Scientist: The target is small ribosomal subunit protein eS19 from Thermococcus kodakarensis.

Target sequence: MATVYDVPGDLLVERVAKALKEVPEIKPPEWAPFVKTGRHKERLPEQEDWWYYRVASVFRKVYIDGPVGIERLRTWYGGRKNRGHAPEHFYKAGGSIIRKALQQLEAAGFVQKVPGEGRIVTPKGQSFLDKIATELKKELEEQIPELKKY

Starting nanobody: DVQLVESGGGLVQPGGSLRLSCAASGFTLSILAQGWFRQAPGKEREFIGAINTSDGSTYYAVSEKGRFTISRDNSKNTLYLQMNSLRPEDTAVYYCAATVSLYDRDGNFGFDIIWGQGTLVTVSS

Colleague: All structures and binding outcomes here are computed predictions, not assay measurements.

Scientist: Numbering sequentially along each chain, what do the nanobody changes Q34→M in CDR1 and Y103→R and F111→Y in CDR3 do?

Colleague: Computed binding stays level. Originally, Y103 hydrogen-bonds to target R43, and F111 rests against the target's hydrophobic V35, W50 and I97. The mutant cannot be placed reliably, so its contacts are unknown.

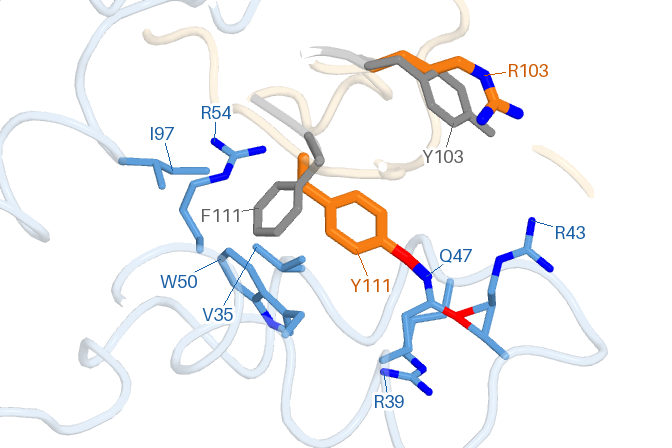
F111→Y and Y103→R with target V35, R43 and W50; old side chains are gray, new ones orange and target residues blue. Throughout, dashed lines are the polar contacts of just the one model drawn; the description keeps to bonds found in a majority of the models.

Scientist: What about L29→W and S30→Y in CDR1, with N108→T in CDR3?

Colleague: The modelled interface holds steady. W29 trades target Y91 for R83, and Y30 lies along target K81 to R83. However, the nanobody shifts and its F111 leaves target V35 and W50, perhaps cancelling the gain.

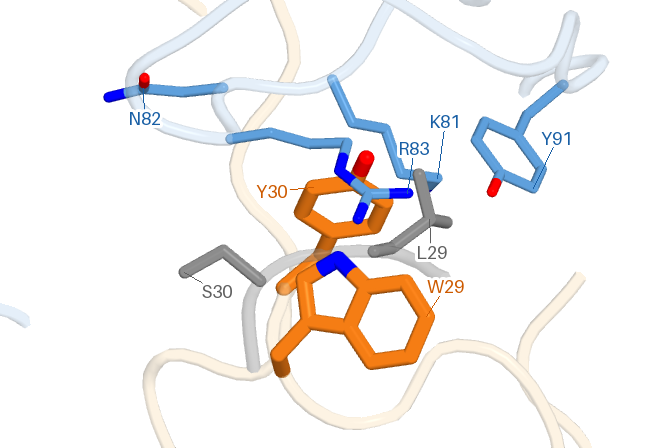
S30→Y and L29→W with target K81, N82, R83 and Y91.

Scientist: And L32→Y, Y59→H and G110→D, one in each CDR?

Colleague: Computed binding hardly moves. Beforehand, Y59 leans on target T37, while L32 and G110 graze target G38 and R54. The new pose is too uncertain to interpret.

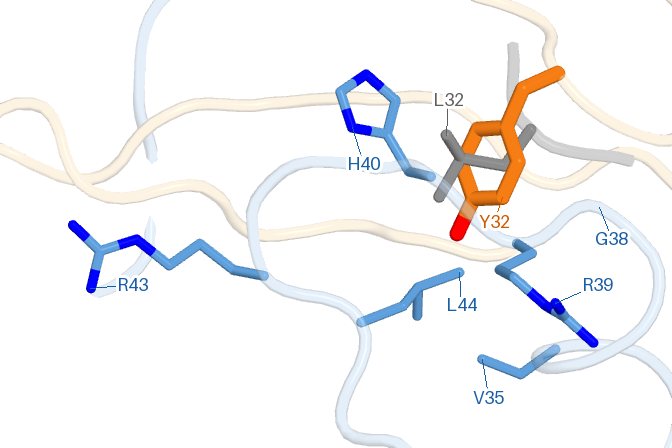
L32→Y with target V35, G38 and R39.

Scientist: How do R105→W, N108→E and I113→G in CDR3 fare?

Colleague: Computed binding goes down. I113 originally nestles against target W31, F34 and I97, and R105 against target W76. Glycine has no side chain to fill that hydrophobic patch, a plausible cause, though the changes come together and the new pose is unreliable.

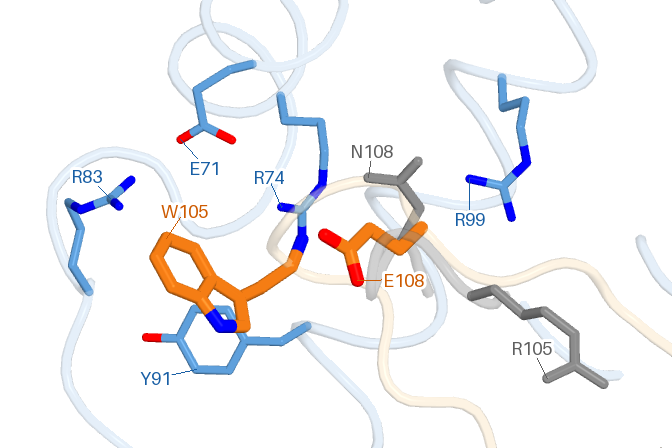
R105→W and N108→E, with the old binder overlaid on the new pose, and target E71, R74 and R99.

Scientist: What does G35→L in CDR1 do alone?

Colleague: It leaves computed binding about the same. Glycine skims target F34, and leucine, in a shifted pose, only skims target W31. The starting design remains the parent sequence.

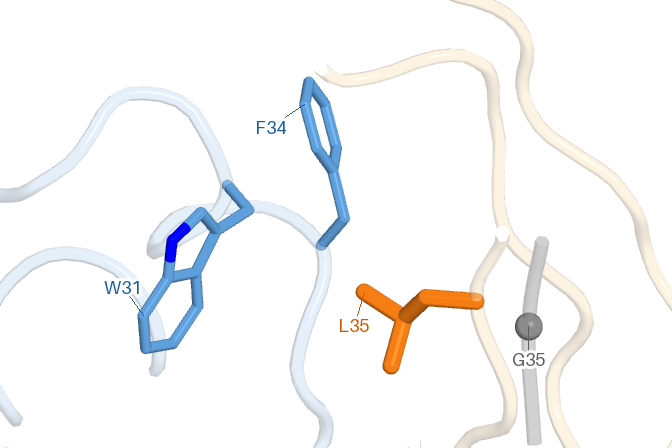
G35→L with target W31 and F34.

Scientist: What about A50→L and N52→R in CDR2, with F109→P in CDR3?

Colleague: The modelled interface improves, and this becomes the parent sequence. L50 reaches target T37 as well as F34, although R52 only brushes T37 and P109 gives up target L44. The pose shifts, pairing Y103's backbone with that of target R80. That repositioning may explain the gain, but no single change can be credited.

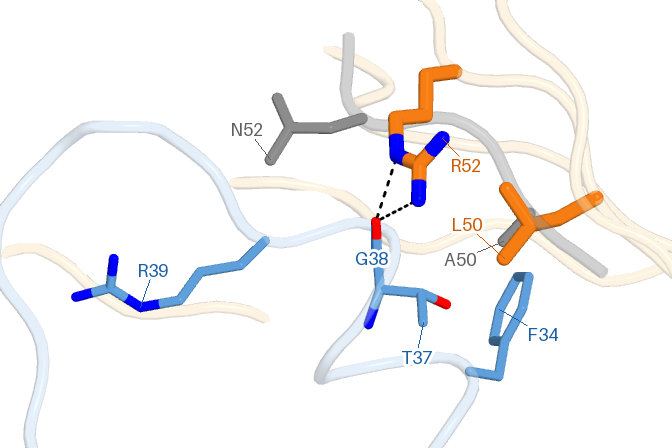
N52→R and A50→L with target F34 and T37.

Scientist: And L102→Y, D104→N and G110→D in CDR3?

Colleague: Computed binding goes up, and all three carry forward. Y102 keeps leucine's contact with target G78 and G79, adding target Y91 and a hydrogen bond to target Y77's backbone. N104 remains peripheral, while D110 forms a salt bridge with target R54. Both new bonds may help, though the earlier mutant containing D110 shows no gain, so context probably matters.

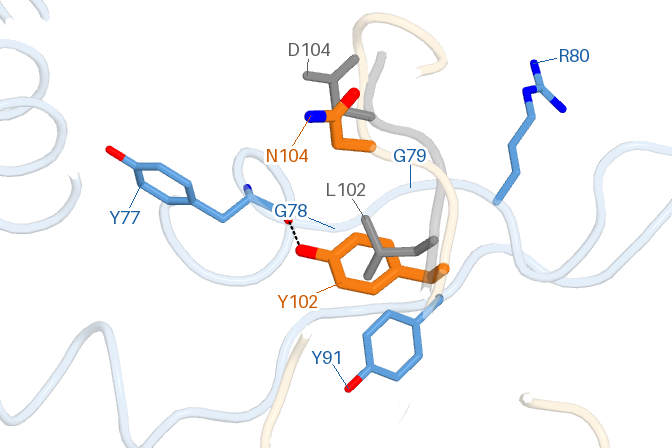
L102→Y and D104→N with target Y77, G78, G79 and Y91.

Scientist: Staying in CDR3, what comes of P109→L, F111→Y and I114→Y?

Colleague: There is little difference in computed binding. L109 meets target E42, and Y114 hydrogen-bonds to target K92's backbone. Against that, Y111 retains target K36 but loses V35 and H40, so the exchanges may balance.

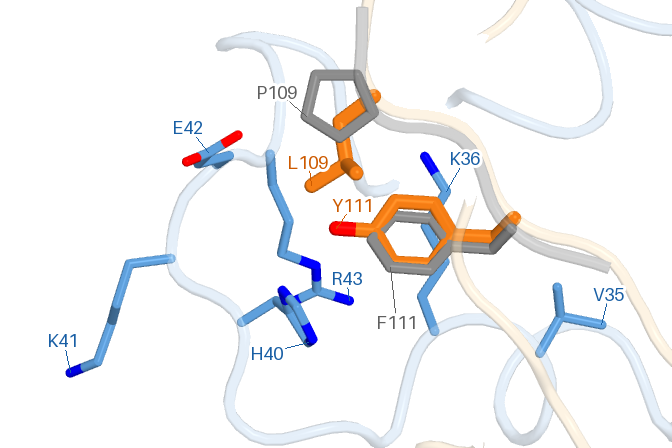
F111→Y and P109→L with target V35, K36, H40 and E42.

Scientist: What about A33→P in CDR1?

Colleague: The modelled interface deteriorates. Alanine lightly touches target F34 and T37, whereas proline presses on target G38. Nanobody T99 loses its hydrogen bond to target F34's backbone, and F111 leaves target K36. The rigid ring may disturb how the neighbouring CDR3 sits.

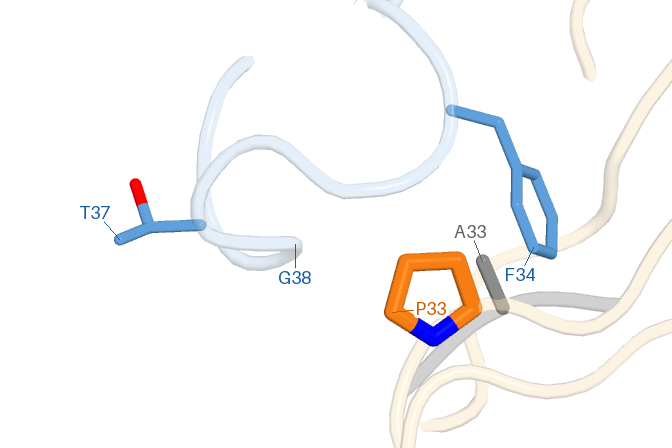
A33→P with target F34, T37 and G38.

Scientist: How about L29→W, Q34→F and F111→L?

Colleague: Computed binding is essentially unchanged. W29 moves from target K81 and Y91 to N82, R83 and G84, and nanobody position 34 stays marginal. L111 keeps target V35 and K36, suggesting leucine can cover part of phenylalanine's hydrophobic role.

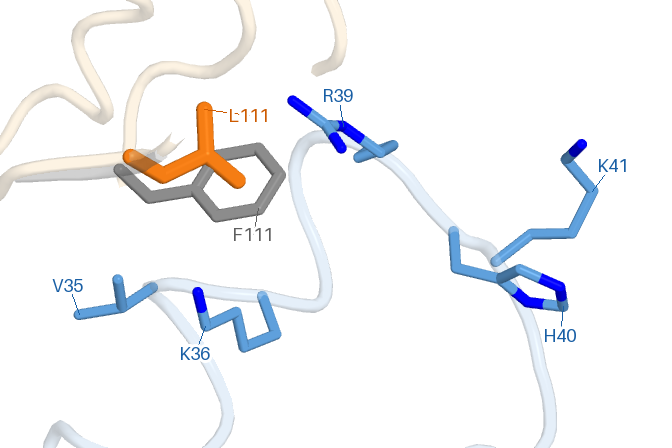
F111→L with target V35, K36 and H40.

Scientist: And P109→L by itself?

Colleague: The modelled interface neither improves nor deteriorates. Proline grazes target H40 and leucine grazes target N82, so neither appears to be an anchor here.

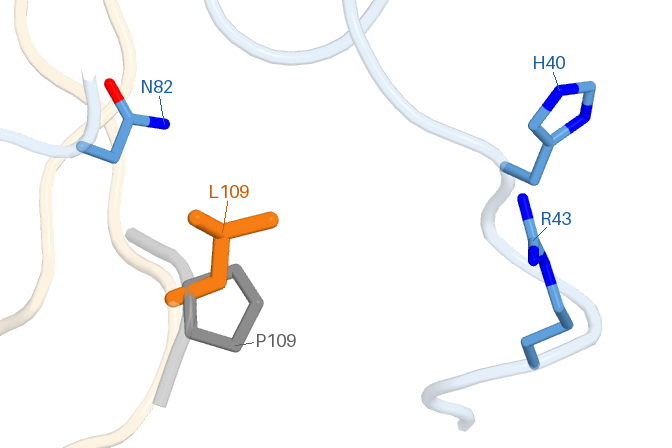
P109→L with target H40, R43 and N82.

Scientist: What if P109→L comes with L29→F and CDR3's T99→F?

Colleague: Computed binding again stays level. F29 keeps target K81 and Y91, and L109 meets target R39 and H40. F99 exchanges threonine's hydrogen bond for contact with target W31. The pose shifts and Y103 leaves target N82 and R83, possibly offsetting the added packing.

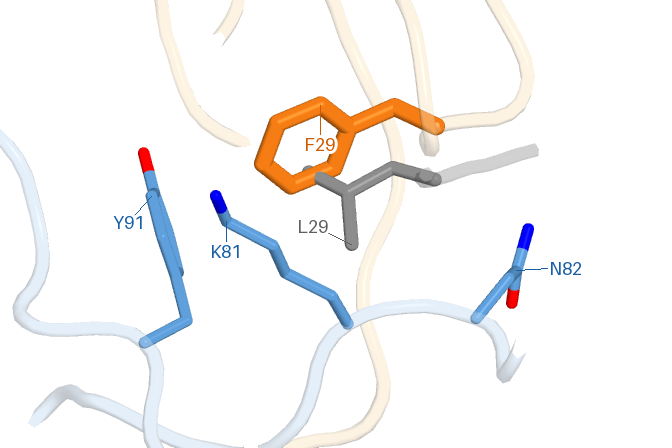
L29→F with target K81, N82 and Y91.

Scientist: What do A98→I, Y102→W and F111→I do in CDR3?

Colleague: Computed binding goes down sharply. W102 preserves the bond to target Y77, I98 remains marginal, and I111 keeps target V35 while swapping K36 and H40 for R39. The nanobody shifts, losing hydrogen bonds from T99 to target F34 and from D112 to target Y91. Added bulk may displace the loop, but the responsible change is unclear.

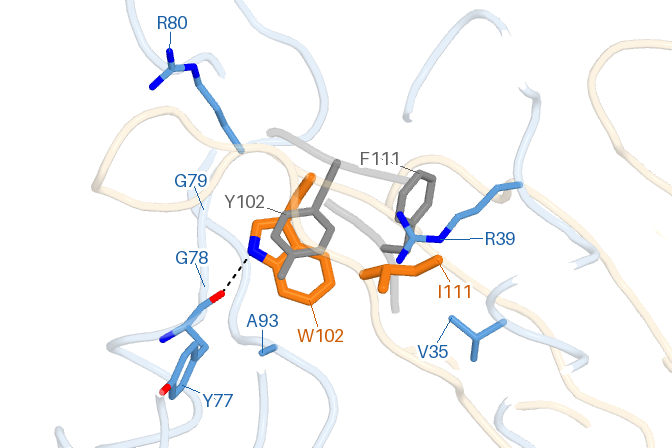
Y102→W and F111→I with target V35, R39, Y77 and A93.

Scientist: And Q34→M, Y103→H and R105→Y?

Colleague: With these, the modelled interface deteriorates. H103 retains the backbone pairing with target R80 but loses target N82. Y105 leaves target W76 for G78, G79 and F90, while M34 hardly engages. The new contacts seemingly fail to replace the old, which include L29's with target K81.

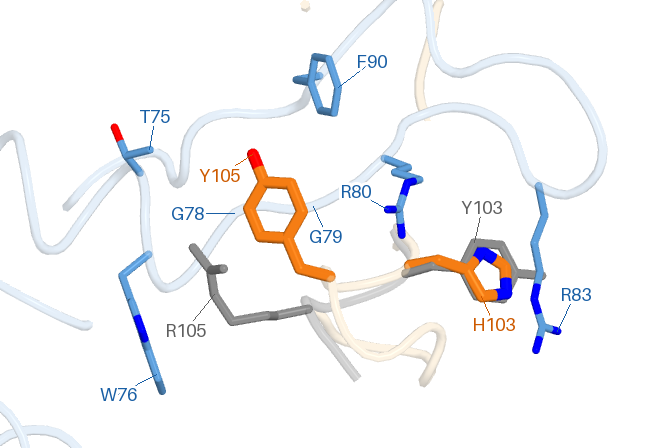
R105→Y and Y103→H with target W76, R80, R83 and F90.

Scientist: How do L29→A, T99→L and F111→Y fare?

Colleague: The modelled interface deteriorates greatly. A29 loses target K81 and Y91, L99 lacks the hydroxyl to bond with target F34, and Y111 lies on target V35 and G38 in a shifted pose. Other mutants tolerate Y111 or a nonpolar residue at 99, so shortening L29 is a suspect, though it is never isolated.

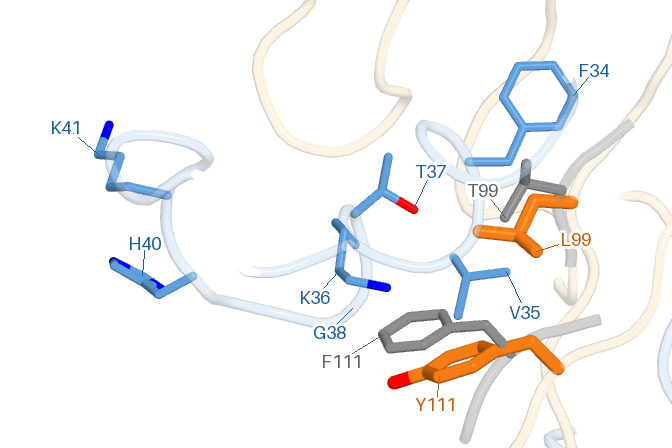
F111→Y and T99→L with target F34, V35 and G38.

Scientist: What about L29→Q, Y103→Q and D110→Q?

Colleague: Computed binding goes down steeply, and no dependable pose emerges. Glutamine lacks leucine's hydrophobic tip for target K81 and Y91, tyrosine's ring for target N82 and R83, and aspartate's charge for target R54. Any of these losses could matter.

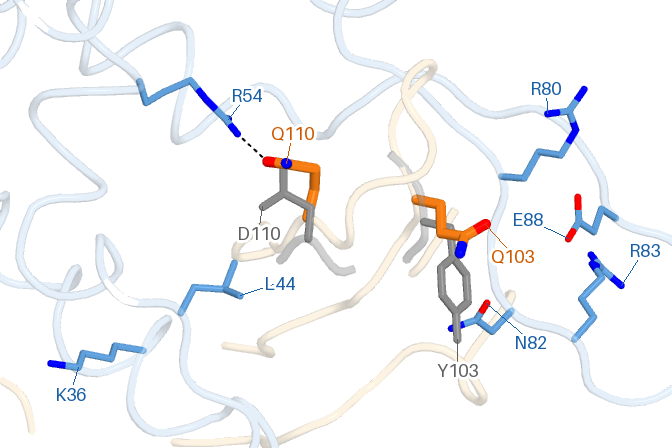
Y103→Q and D110→Q with target R54, R80, N82 and R83.

Scientist: And L50→A, restoring the starting residue?

Colleague: Computed binding goes up slightly, and the change is kept. Both side chains contact target F34, but with alanine, nanobody A33 also settles against that ring, and F111 trades target K36 for W50. The smaller residue may allow a closer fit.

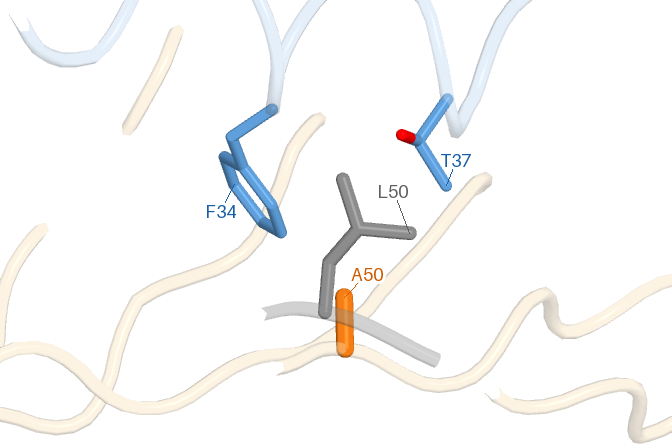
L50→A with target F34 and T37.

Scientist: Which design ranks best overall?

Colleague: That last mutant, carrying N52→R, L102→Y, D104→N, F109→P and G110→D. Its computed binding is far above the starting design's, with moderate confidence in the interface.

Final nanobody: DVQLVESGGGLVQPGGSLRLSCAASGFTLSILAQGWFRQAPGKEREFIGAIRTSDGSTYYAVSEKGRFTISRDNSKNTLYLQMNSLRPEDTAVYYCAATVSYYNRDGNPDFDIIWGQGTLVTVSS

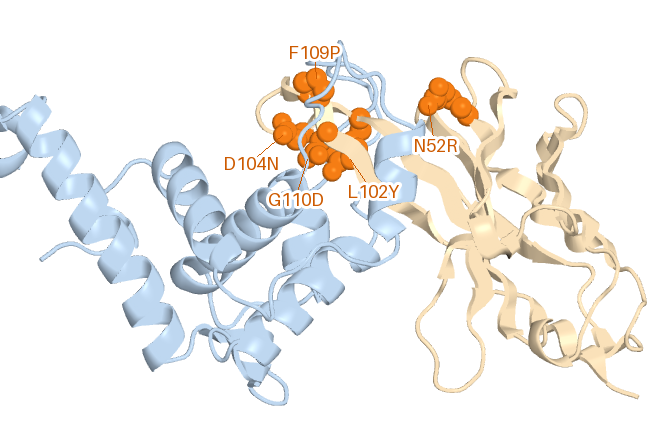
The final complex, with the target pale blue, the nanobody pale orange and side chains that differ from the start as orange spheres.

Scientist: So what does this target want from a binder?

Colleague: The predictions favor hydrophobic cover for target W31 and F34, supplied by nanobody F37, F47, I113 and W115, with small alanines at 33 and 50. Nanobody F111 extends that cover to target V35 and W50.

Along the target's stretch from W76 to R83, they favor nanobody R105, Y102 and Y103, which combine packing with hydrogen bonds to the target backbone. A sizeable hydrophobic residue at nanobody position 29 suits the region around target K81, and an acidic one at 110 complements target R54.

They disfavor proline at nanobody position 33. Less certainly, because these changes come in groups, they also disfavor glycine at 113, small or polar residues at 29, extra bulk at 98 and 102, and replacing Y103, R105 or D110.